# Designing a minibinder against a Psychrobacillus DUF1311 domain-containing protein

The binder covered a mostly helical surface of its target, a DUF1311 domain-containing protein from Psychrobacillus. One side of this surface was a long, largely acidic stretch leading to a tyrosine and a short loop. The other held a glycine-rich loop beside a hydrophobic patch. All structures and outcomes here were computed by a prediction model, not measured.

Target sequence, possibly one domain of the protein: MKKLLILMLPFIWLAGCDSSTEKDLAVDVPVPEEQASEHDGTKEAYLNKLDEIESSLKEFDKVYESGTQADMNEAKSETFERWDDALNEVYDVLKDQLSESDFEDLKKEQEDWIVQRDQIAEEKSQEAEGGTLEPFLYASALADLTKERSYELVNKYMK

Starting binder: NEEERLEEIMRILREIMLSLIRVHAALERLLAAVSGSNPEAARRIERMIEAIDRMFRRVLFLERKVDRALREVRKKRRKRR

Here is the predicted structure of the unmutated complex.
């Protein structure tokens, strides 16, 4: 598979790792975790998370300025993966927040949207007419569409 | 308003990038057609491809700056009310 997919590491639950430096061996957290105040920052917290992803993409500016075409393609693929991971996270949150029937509607909407996204990205990539910039344009379209959808789901469905 | 102006600039920059991509692809096809039979023409076409690549990267740089500015405008609107 693509090496860049691995760059989106799983959520690190580091309670054990921190024990080597901190001495909080058996931290019982009876209160904060189970009842985290999701309502307090759900929409705004996720809008801030999406904004942070956007800011993180600044790391690729040097690649676009002076990298090889392969490096630029890779940067766009990684950009897409960051947005795709964010979209999946938003979707998982909405699975827990929406009623069963509202989530079933969202699920159907999302399945249709994925097909449309892939078709639109393919159509846009064909404007490169088979040239060496075609993969760049494809990944760029996927990234842009997935970013837009992530913000759309947060704005439309989160409180 | 500022957001609408930035959105229009983004559209224009992306149209320019698509035009540059099409020219790049056309030059790549032309290079393939003359490679091995006309070395001087091939070298000239390679220089054109390099010039198009430089233009594309400059437009891409602007597109990214405008996109970040647009996000800042939208972020400020969210936090204001």
């Amino acid at each position: 598979m693509k090496k860049l997919l691995i760059l989106m590491l799983p959520f690190i639950w580091l309670a054990g790792c921190d024990s080597s430096t901190e001495k909080d061996l058996a931290v019982d957290v009876p209160v904060p975790e189970e009842q985290a105040s999701e309502h307090d920052g759900t929409k705004e917290a996720y809008l801030n998370k999406l904004d942070e992803i956007e800011s993180s993409l600044k790391e690729f500016d040097k690649v676009y300025e002076s990298g090889t075409q392969a490096d630029m393609n890779e940067a766009k693929s990684e950009t897409f993966e960051r947005w795709d991971d964010a979209l999946n996270e938003v979707y998982d949150v909405l699975k827990d927040q929406l009623s069963e029937s509202d989530f079933e509607d969202l699920k159907k909407e999302q399945e249709d949207w994925i097909v449309q996204r892939d078709q639109i990205a393919e159509e846009k990539s064909q404007e490169a007419e088979g040239g060496t910039l075609e993969p760049f344009l494809y990944a760029s379209a996927l990234a842009d569409l997935t970013k837009e959808r992530s913000y759309e789901l947060v704005n439309k469905y989160m409180k | 308003n500022e957001e609408e102006r930035l959105e229009e600039i983004m559209r224009i920059l992306r149209e320019i990038m698509l035009s540059l991509i099409r020219v790049h692809a056309a030059l790549e096809r032309l290079l393939a057609a003359v490679s091995g039979s006309n070395p001087e023409a091939a070298r000239r076409i390679e220089r054109m491809i390099e010039a198009i690549d430089r233009m594309f990267r400059r437009v891409l740089f602007l597109e990214r700056k405008v996109d970040r500015a647009l996000r800042e405008v939208r972020k400020k609107r969210r936090k204001r009310r």

The 81-residue binder made contact through two helices. Helix 1 lay across target residues Glu127 to Leu137, while helix 2 ran from target Phe136 and Tyr64 toward Asp51. Each variant was made from, and compared with, the best design so far, called the current lead.

## 1. Binder position 29

The first mutation was arginine 29 to lysine, in helix 1, where the arginine formed a salt bridge with target Glu129. The variant came out level in the prediction, so the starting design remained the current lead. Although the binder shifted, lysine kept the salt bridge, suggesting that either positive side chain could serve.

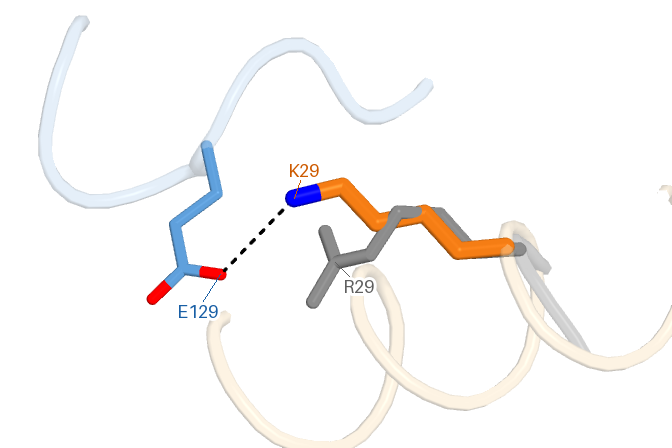
Binder arginine 29 to lysine beside target Glu129, with the old side chain gray, the new one orange and the target blue. Only one of the repeated predictions is pictured each time, with dashes for its possible hydrogen bonds; some don't hold up in repeat predictions, and the text doesn't count them.

## 2. Binder position 25

Alanine 25 to threonine enlarged a helix 1 residue that only grazed target Ala128, Glu129 and Gly131. By the model, this variant was more likely to bind, and it became the current lead. Thr25 rested against target Ala128, probably filling space that alanine left open. Nearby, binder Glu28 gained contact with target Gly131, and binder Arg29 traded its salt bridge with target Glu129 for a backbone hydrogen bond.

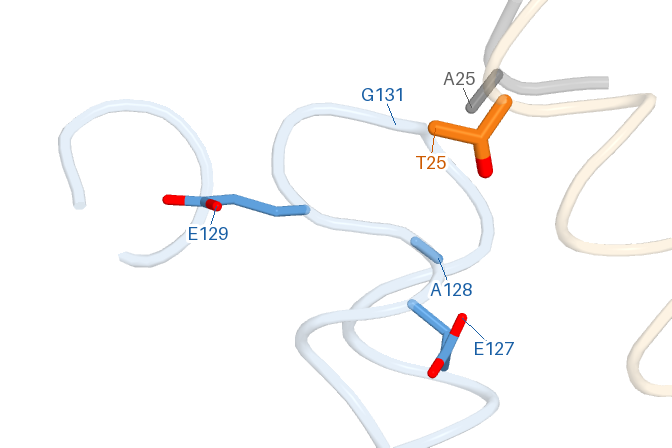
Alanine 25 to threonine, with target Glu127, Ala128, Glu129 and Gly131.

## 3. Binder positions 22, 64 and 78

This variant combined arginine 22 to isoleucine, arginine 64 to tyrosine and arginine 78 to glutamine. The arginines had formed salt bridges with target Glu127, Asp61 and Asp51, respectively. Together the mutations were expected to reduce affinity sharply, and none was kept. All three bridges vanished, although the new tyrosine still touched the target's own Tyr64 and binder Lys75 took over target Asp51. Removing so much positive charge opposite an acidic surface was the likely cost.

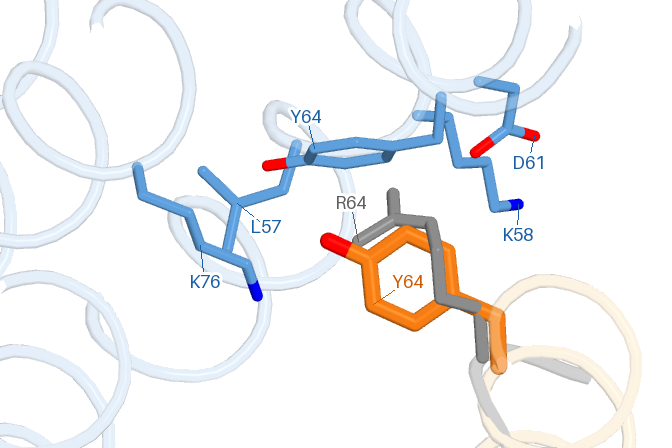
Arginine 64 to tyrosine, with target Leu57, Asp61, Tyr64 and Lys76.

## 4. Binder positions 18, 28 and 29

Leucine 18 to arginine, glutamate 28 to glycine and arginine 29 to lysine all lay in helix 1. The leucine had touched target Glu127, the glutamate had hydrogen-bonded to target Thr132, and the arginine to the backbone of target Glu129. The variant came out far behind in the prediction and was dropped. Lys29 preserved its bond, but Arg18 made little contact and Gly28 had no lasting partner. Either loss could have mattered, as could glycine's tendency to loosen helices.

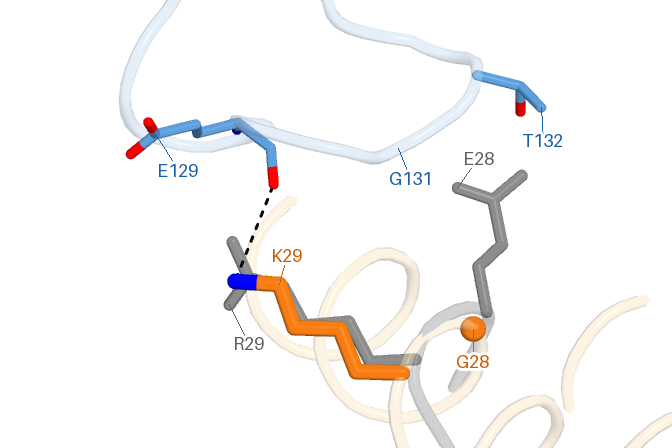
Glutamate 28 to glycine and arginine 29 to lysine, with target Glu129, Gly131 and Thr132.

## 5. Binder positions 57, 64 and 71

Helix 2 received arginine 57 to leucine, arginine 64 to threonine and arginine 71 to glutamate. Arg57 had hydrogen-bonded to the target backbone at Tyr64, Glu65 and Gly67, Arg64 had paired with target Asp61, and Arg71 had contacted target Asp51, Glu54 and Ser55. The set was predicted to destabilize the complex greatly and was discarded. Leu57 touched target Ser66 and Met72, Thr64 scarcely reached the target, and Glu71 paired with target Lys147 but sat near the negative Glu54. Lost polar bonds and charge repulsion plausibly outweighed the gains.

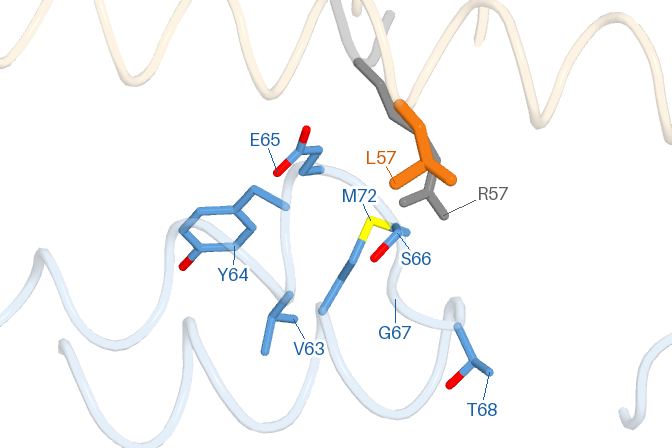
Arginine 57 to leucine, with target Tyr64, Glu65, Ser66, Gly67 and Met72.

## 6. Binder position 80

Arginine 80 to alanine shortened a residue at the end of helix 2 that had no consistent partner on the target. Predicted binding was essentially unchanged, and the current lead stood. Alanine found no partner either, so the position appeared to lie outside the interface.

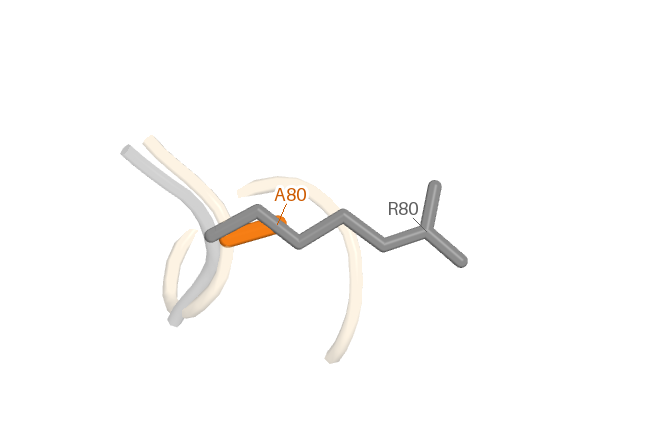
Arginine 80 to alanine, with no target residue near enough to draw.

## 7. Binder position 28

Glutamate 28 to histidine replaced a side chain that lay against target Gly131 and hydrogen-bonded to both the backbone and side chain of target Thr132. The model rated the variant less likely to bind, and it was set aside. His28 held no lasting contact, and binder Arg22 and Thr25 rearranged theirs. The ring probably could not reproduce the carboxylate's hold on the loop.

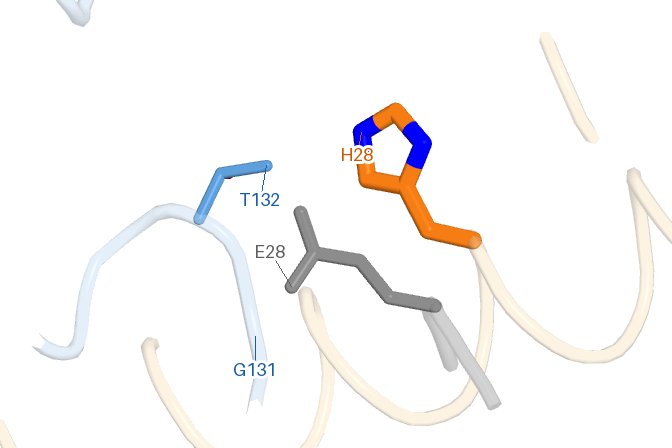
Glutamate 28 to histidine, with target Gly131 and Thr132.

## 8. Binder positions 28 and 78

Glutamate 28 to asparagine came with arginine 78 to valine. The glutamate had held target Thr132, while the arginine had touched target Leu47 and paired with Asp51. A large drop in affinity was expected, so neither mutation went forward. Both new residues lost touch with the target, and the binder shifted. These shorter side chains may have released anchors at opposite ends of the interface.

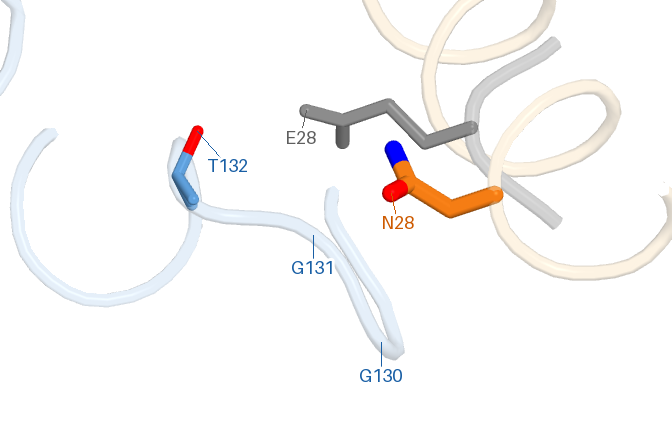
Glutamate 28 to asparagine, with target Gly130, Gly131 and Thr132.

## 9. Binder positions 29 and 61

Arginine 29 to lysine was paired with phenylalanine 61 to valine. The arginine had bonded to the backbone of target Glu129, and the phenylalanine, in helix 2, had no regular contact. This variant came out ahead in the prediction and became the current lead, carrying both mutations. Lys29 kept the bond, Val61 settled against target Tyr64 and Glu65, and binder Leu60 gained contact with target Phe136. Since the lysine alone had been neutral in the starting design, valine was the likelier contributor, perhaps fitting where the larger ring could not.

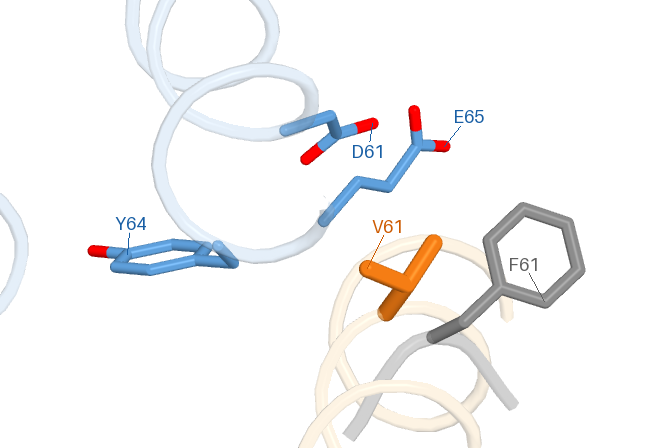
Phenylalanine 61 to valine, with target Asp61, Tyr64 and Glu65.

## 10. Binder positions 28, 75 and 81

The mutations were glutamate 28 to arginine, lysine 75 to glutamate and arginine 81 to asparagine. Glu28 had bonded to target Thr132, Lys75 had brushed target Asn48 and Asp51, and Arg81 had no stable contact. The combination was predicted to destabilize the complex and was not retained. Arg28 bonded to the backbone of target Ala128 instead of Thr132, while Glu75 brought negative charge near target Asp51. Either change could have accounted for the decline.

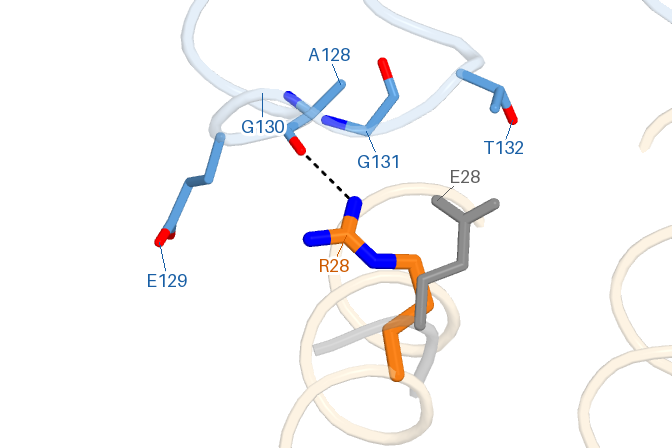
Glutamate 28 to arginine, with target residues Ala128 through Thr132.

## 11. Binder positions 25 and 81

Threonine 25 to histidine accompanied arginine 81 to glutamine. Of the old residues, only the threonine had a regular partner, target Ala128. By the model, the variant was about as likely to bind as the current lead, which stayed. His25 kept that contact and bonded to the backbone of target Glu129, but binder Lys29 lost its own bond there, so the changes may have cancelled. Gln81 remained unengaged.

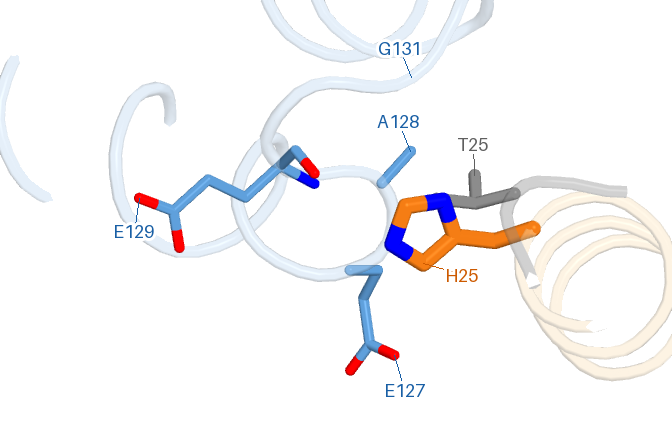
Threonine 25 to histidine, with target Glu127, Ala128, Glu129 and Gly131.

## 12. Binder position 21

Isoleucine 21 to phenylalanine altered a helix 1 residue nestled among target Ala128, Leu133 and Leu137. The mutation was expected to reduce affinity, and isoleucine stayed. The ring reached target Phe136 but left Ala128, and binder Arg22 lost its salt bridge with target Glu127. Extra bulk in this hydrophobic patch probably disturbed the neighboring contacts.

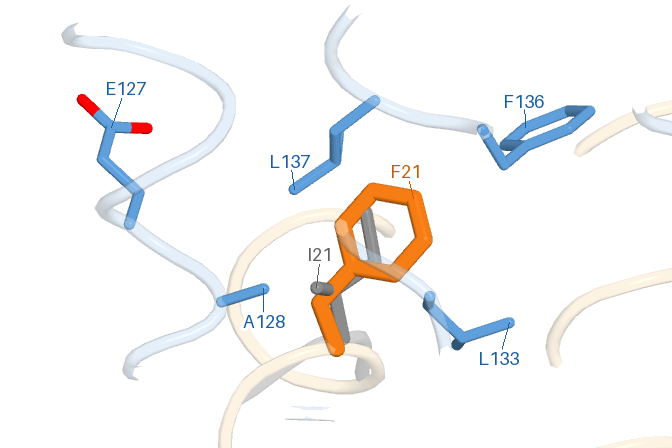
Isoleucine 21 to phenylalanine, with target Ala128, Leu133, Phe136 and Leu137.

## 13. Binder position 25

Threonine 25 to leucine exchanged the residue resting on target Ala128 for a larger, nonpolar one. The prediction put the two designs roughly level, leaving the current lead in place. Leu25 touched the same alanine, although binder Ile21 and Lys29 lost some contacts. As threonine, histidine and leucine fared alike, reaching target Ala128 seemed more important than polarity.

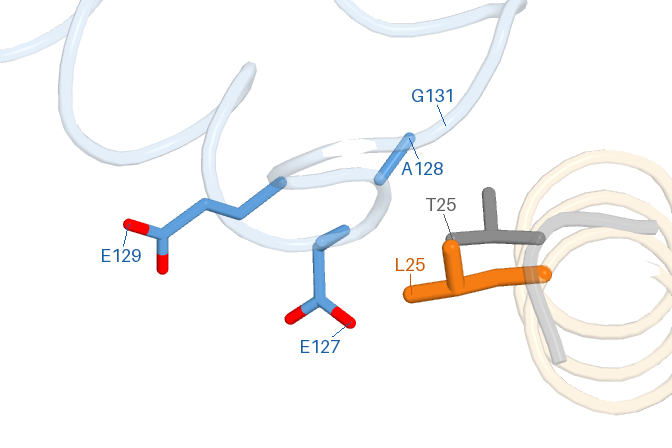
Threonine 25 to leucine, with target Glu127, Ala128, Glu129 and Gly131.

## 14. Binder position 57

Arginine 57 to phenylalanine replaced a residue that hydrogen-bonded to the target backbone at Tyr64 and Gly67 and leaned on target Tyr64 and Met72. The variant was far less likely to bind, by the model, and was dropped. Phe57 lay against target Tyr64, Met72 and Phe136, but its ring could donate no hydrogen bonds. Hydrophobic contact was apparently a poor substitute for them.

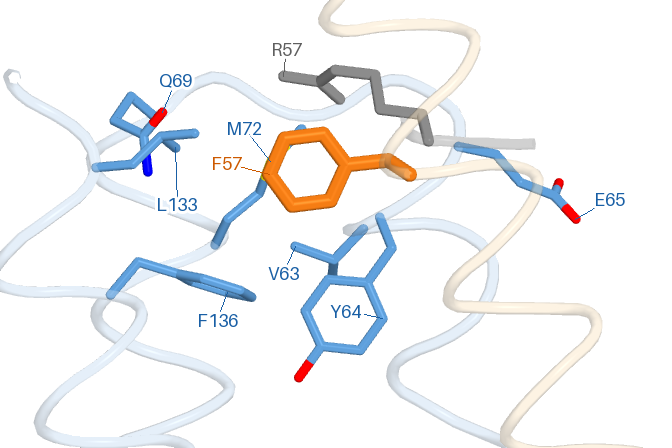
Arginine 57 to phenylalanine, with target Tyr64, Met72 and Phe136 among the residues drawn.

## 15. Binder positions 67, 68 and 78

Aspartate 67 to arginine, arginine 68 to phenylalanine and arginine 78 to phenylalanine came together in helix 2. Asp67 had formed a salt bridge with target Lys147, Arg68 with target Asp61, and Arg78 with target Glu44 and Asp51. The variant fell far behind in the prediction and was discarded. The binder adopted a different placement, with Arg67 touching target Asp118 and Gln119 and pairing with Glu122, and neither phenylalanine engaged. Losing the charge pairs probably undermined the original arrangement.

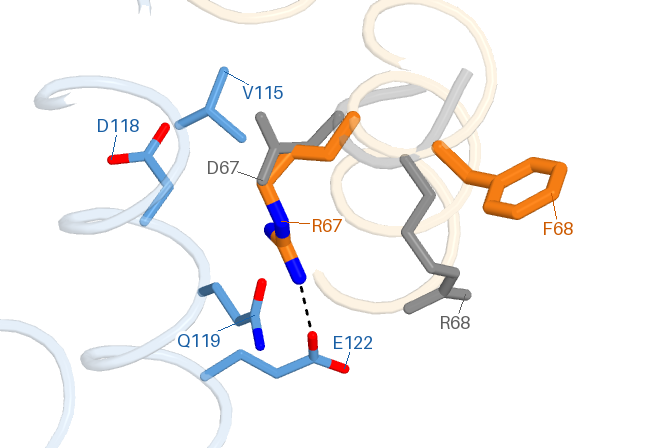
Aspartate 67 to arginine and arginine 68 to phenylalanine, with the earlier binder overlaid on the variant beside target Val115, Asp118, Gln119 and Glu122.

## 16. Binder position 81

Arginine 81 to tyrosine changed the binder's terminal residue, which had no lasting contact. No real effect on affinity was expected, and the current lead was kept. Tyrosine also found no steady partner, consistent with a tail that contributed little.

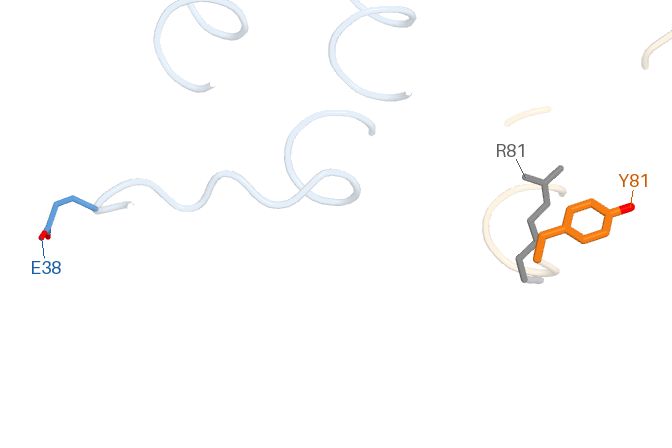
Arginine 81 to tyrosine, with target Glu38.

## 17. Binder positions 25, 67 and 78

This variant joined threonine 25 to glutamate, aspartate 67 to tryptophan and arginine 78 to glutamine. Thr25 had touched target Ala128, Asp67 had paired with target Lys147, and Arg78 with target Glu44 and Asp51. The mutations were predicted to destabilize the complex severely, and none was retained. The model could not place the binder reliably, so no new contacts were available to explain the result.

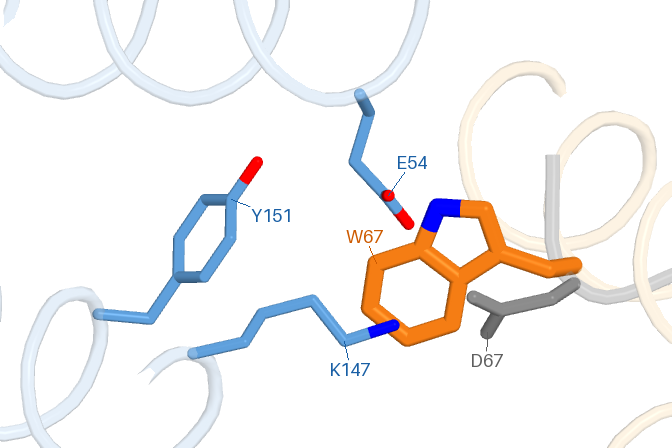
Aspartate 67 to tryptophan, overlaid on the earlier design beside target Glu54, Lys147 and Tyr151.

## 18. Binder positions 21, 22 and 71

Isoleucine 21 to valine was combined with arginine 22 to histidine and arginine 71 to threonine. Ile21 had touched target Ala128, Leu133 and Leu137, Arg22 had paired with target Glu127, and Arg71 had lain against target Asp51, Glu54 and Tyr151. The set was expected to enhance affinity, and all three mutations entered the current lead. Val21 retained target Ala128 and Leu137, His22 touched and hydrogen-bonded to target Glu127, and Thr71 retained target Asp51 and Glu54. Binder Arg64 also no longer sat near the positive target Lys147. Smaller side chains may have eased the fit, but no single mutation could be credited.

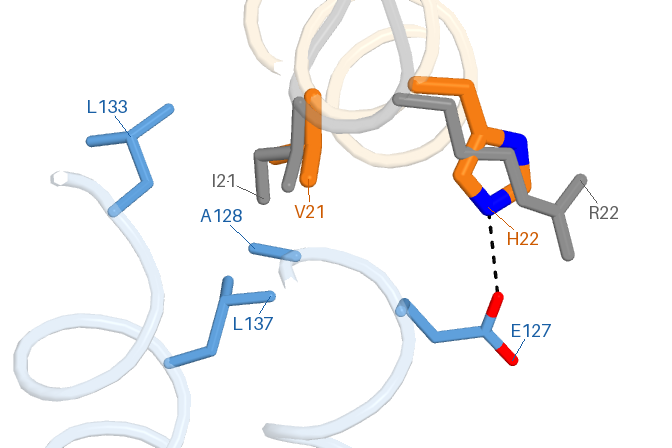
Isoleucine 21 to valine and arginine 22 to histidine, with target Glu127, Ala128, Leu133 and Leu137.

## 19. Binder positions 28 and 57

Glutamate 28 to threonine and arginine 57 to leucine replaced the residues bonded, respectively, to target Thr132 and to the target backbone at Tyr64 and Gly67. The prediction placed the variant far behind, and the current lead stood. Thr28 had no stable contact, Leu57 touched only target Met72, and the binder shifted. The loss of hydrogen bonds from both helices was the probable cause.

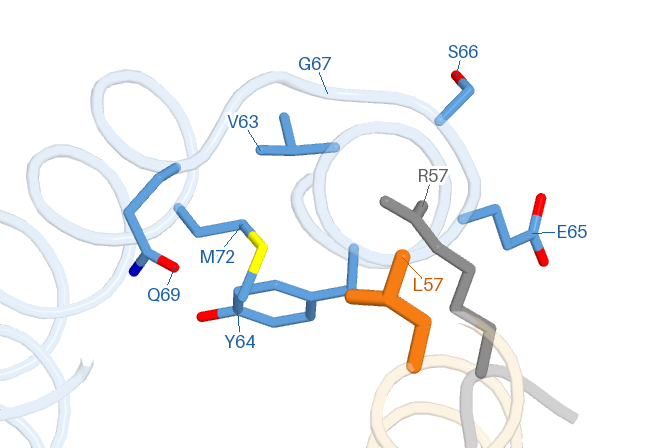
Arginine 57 to leucine, with target Tyr64, Gly67 and Met72 among the residues drawn.

## The resulting design

Variant 18 was the best overall and came out far ahead of the start in the prediction, with a confidently modelled interface. It carried isoleucine 21 to valine, arginine 22 to histidine, alanine 25 to threonine, arginine 29 to lysine, phenylalanine 61 to valine and arginine 71 to threonine.

Final binder: NEEERLEEIMRILREIMLSLVHVHTALEKLLAAVSGSNPEAARRIERMIEAIDRMFRRVLVLERKVDRALTEVRKKRRKRR

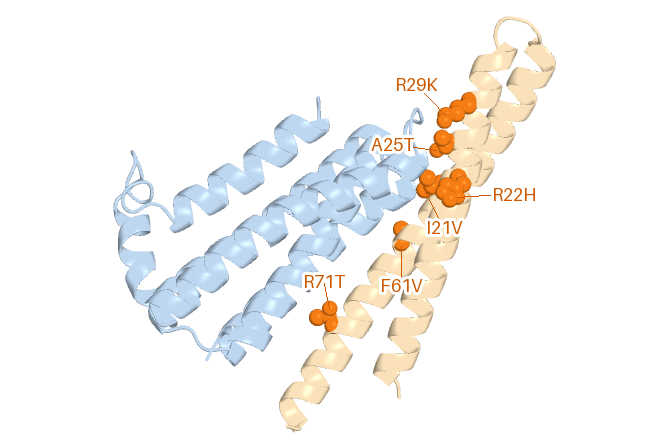
The whole final complex, with the target pale blue, the binder pale orange and side chains that differ from the start as orange spheres.

## What the predictions favored

The predictions most clearly favored two polar anchors on the binder: glutamate at 28, bonded to target Thr132, and arginine at 57, bonded to the target backbone at Tyr64 and Gly67. Every variant that replaced either fell behind, including single mutations.

Around them, the model preferred modest side chains that fitted closely: valine or isoleucine at binder position 21 and, probably, valine at 61. Position 25 did best with enough reach to meet target Ala128, which threonine, histidine and leucine all supplied. Lysine and arginine served equally at 29, while 80 and 81 seemed to matter little.

Charge pairing along helix 2 also appeared favored, through binder Arg64, Arg68 and Arg78 facing the acidic stretch and Asp67 facing target Lys147, although these were only mutated in combinations. Not every arginine was needed, since the best design had histidine at 22 and threonine at 71. The predictions argued against phenylalanine at 21, against trading the anchors' hydrogen bonds for hydrophobic contact, and against removing several salt bridges at once.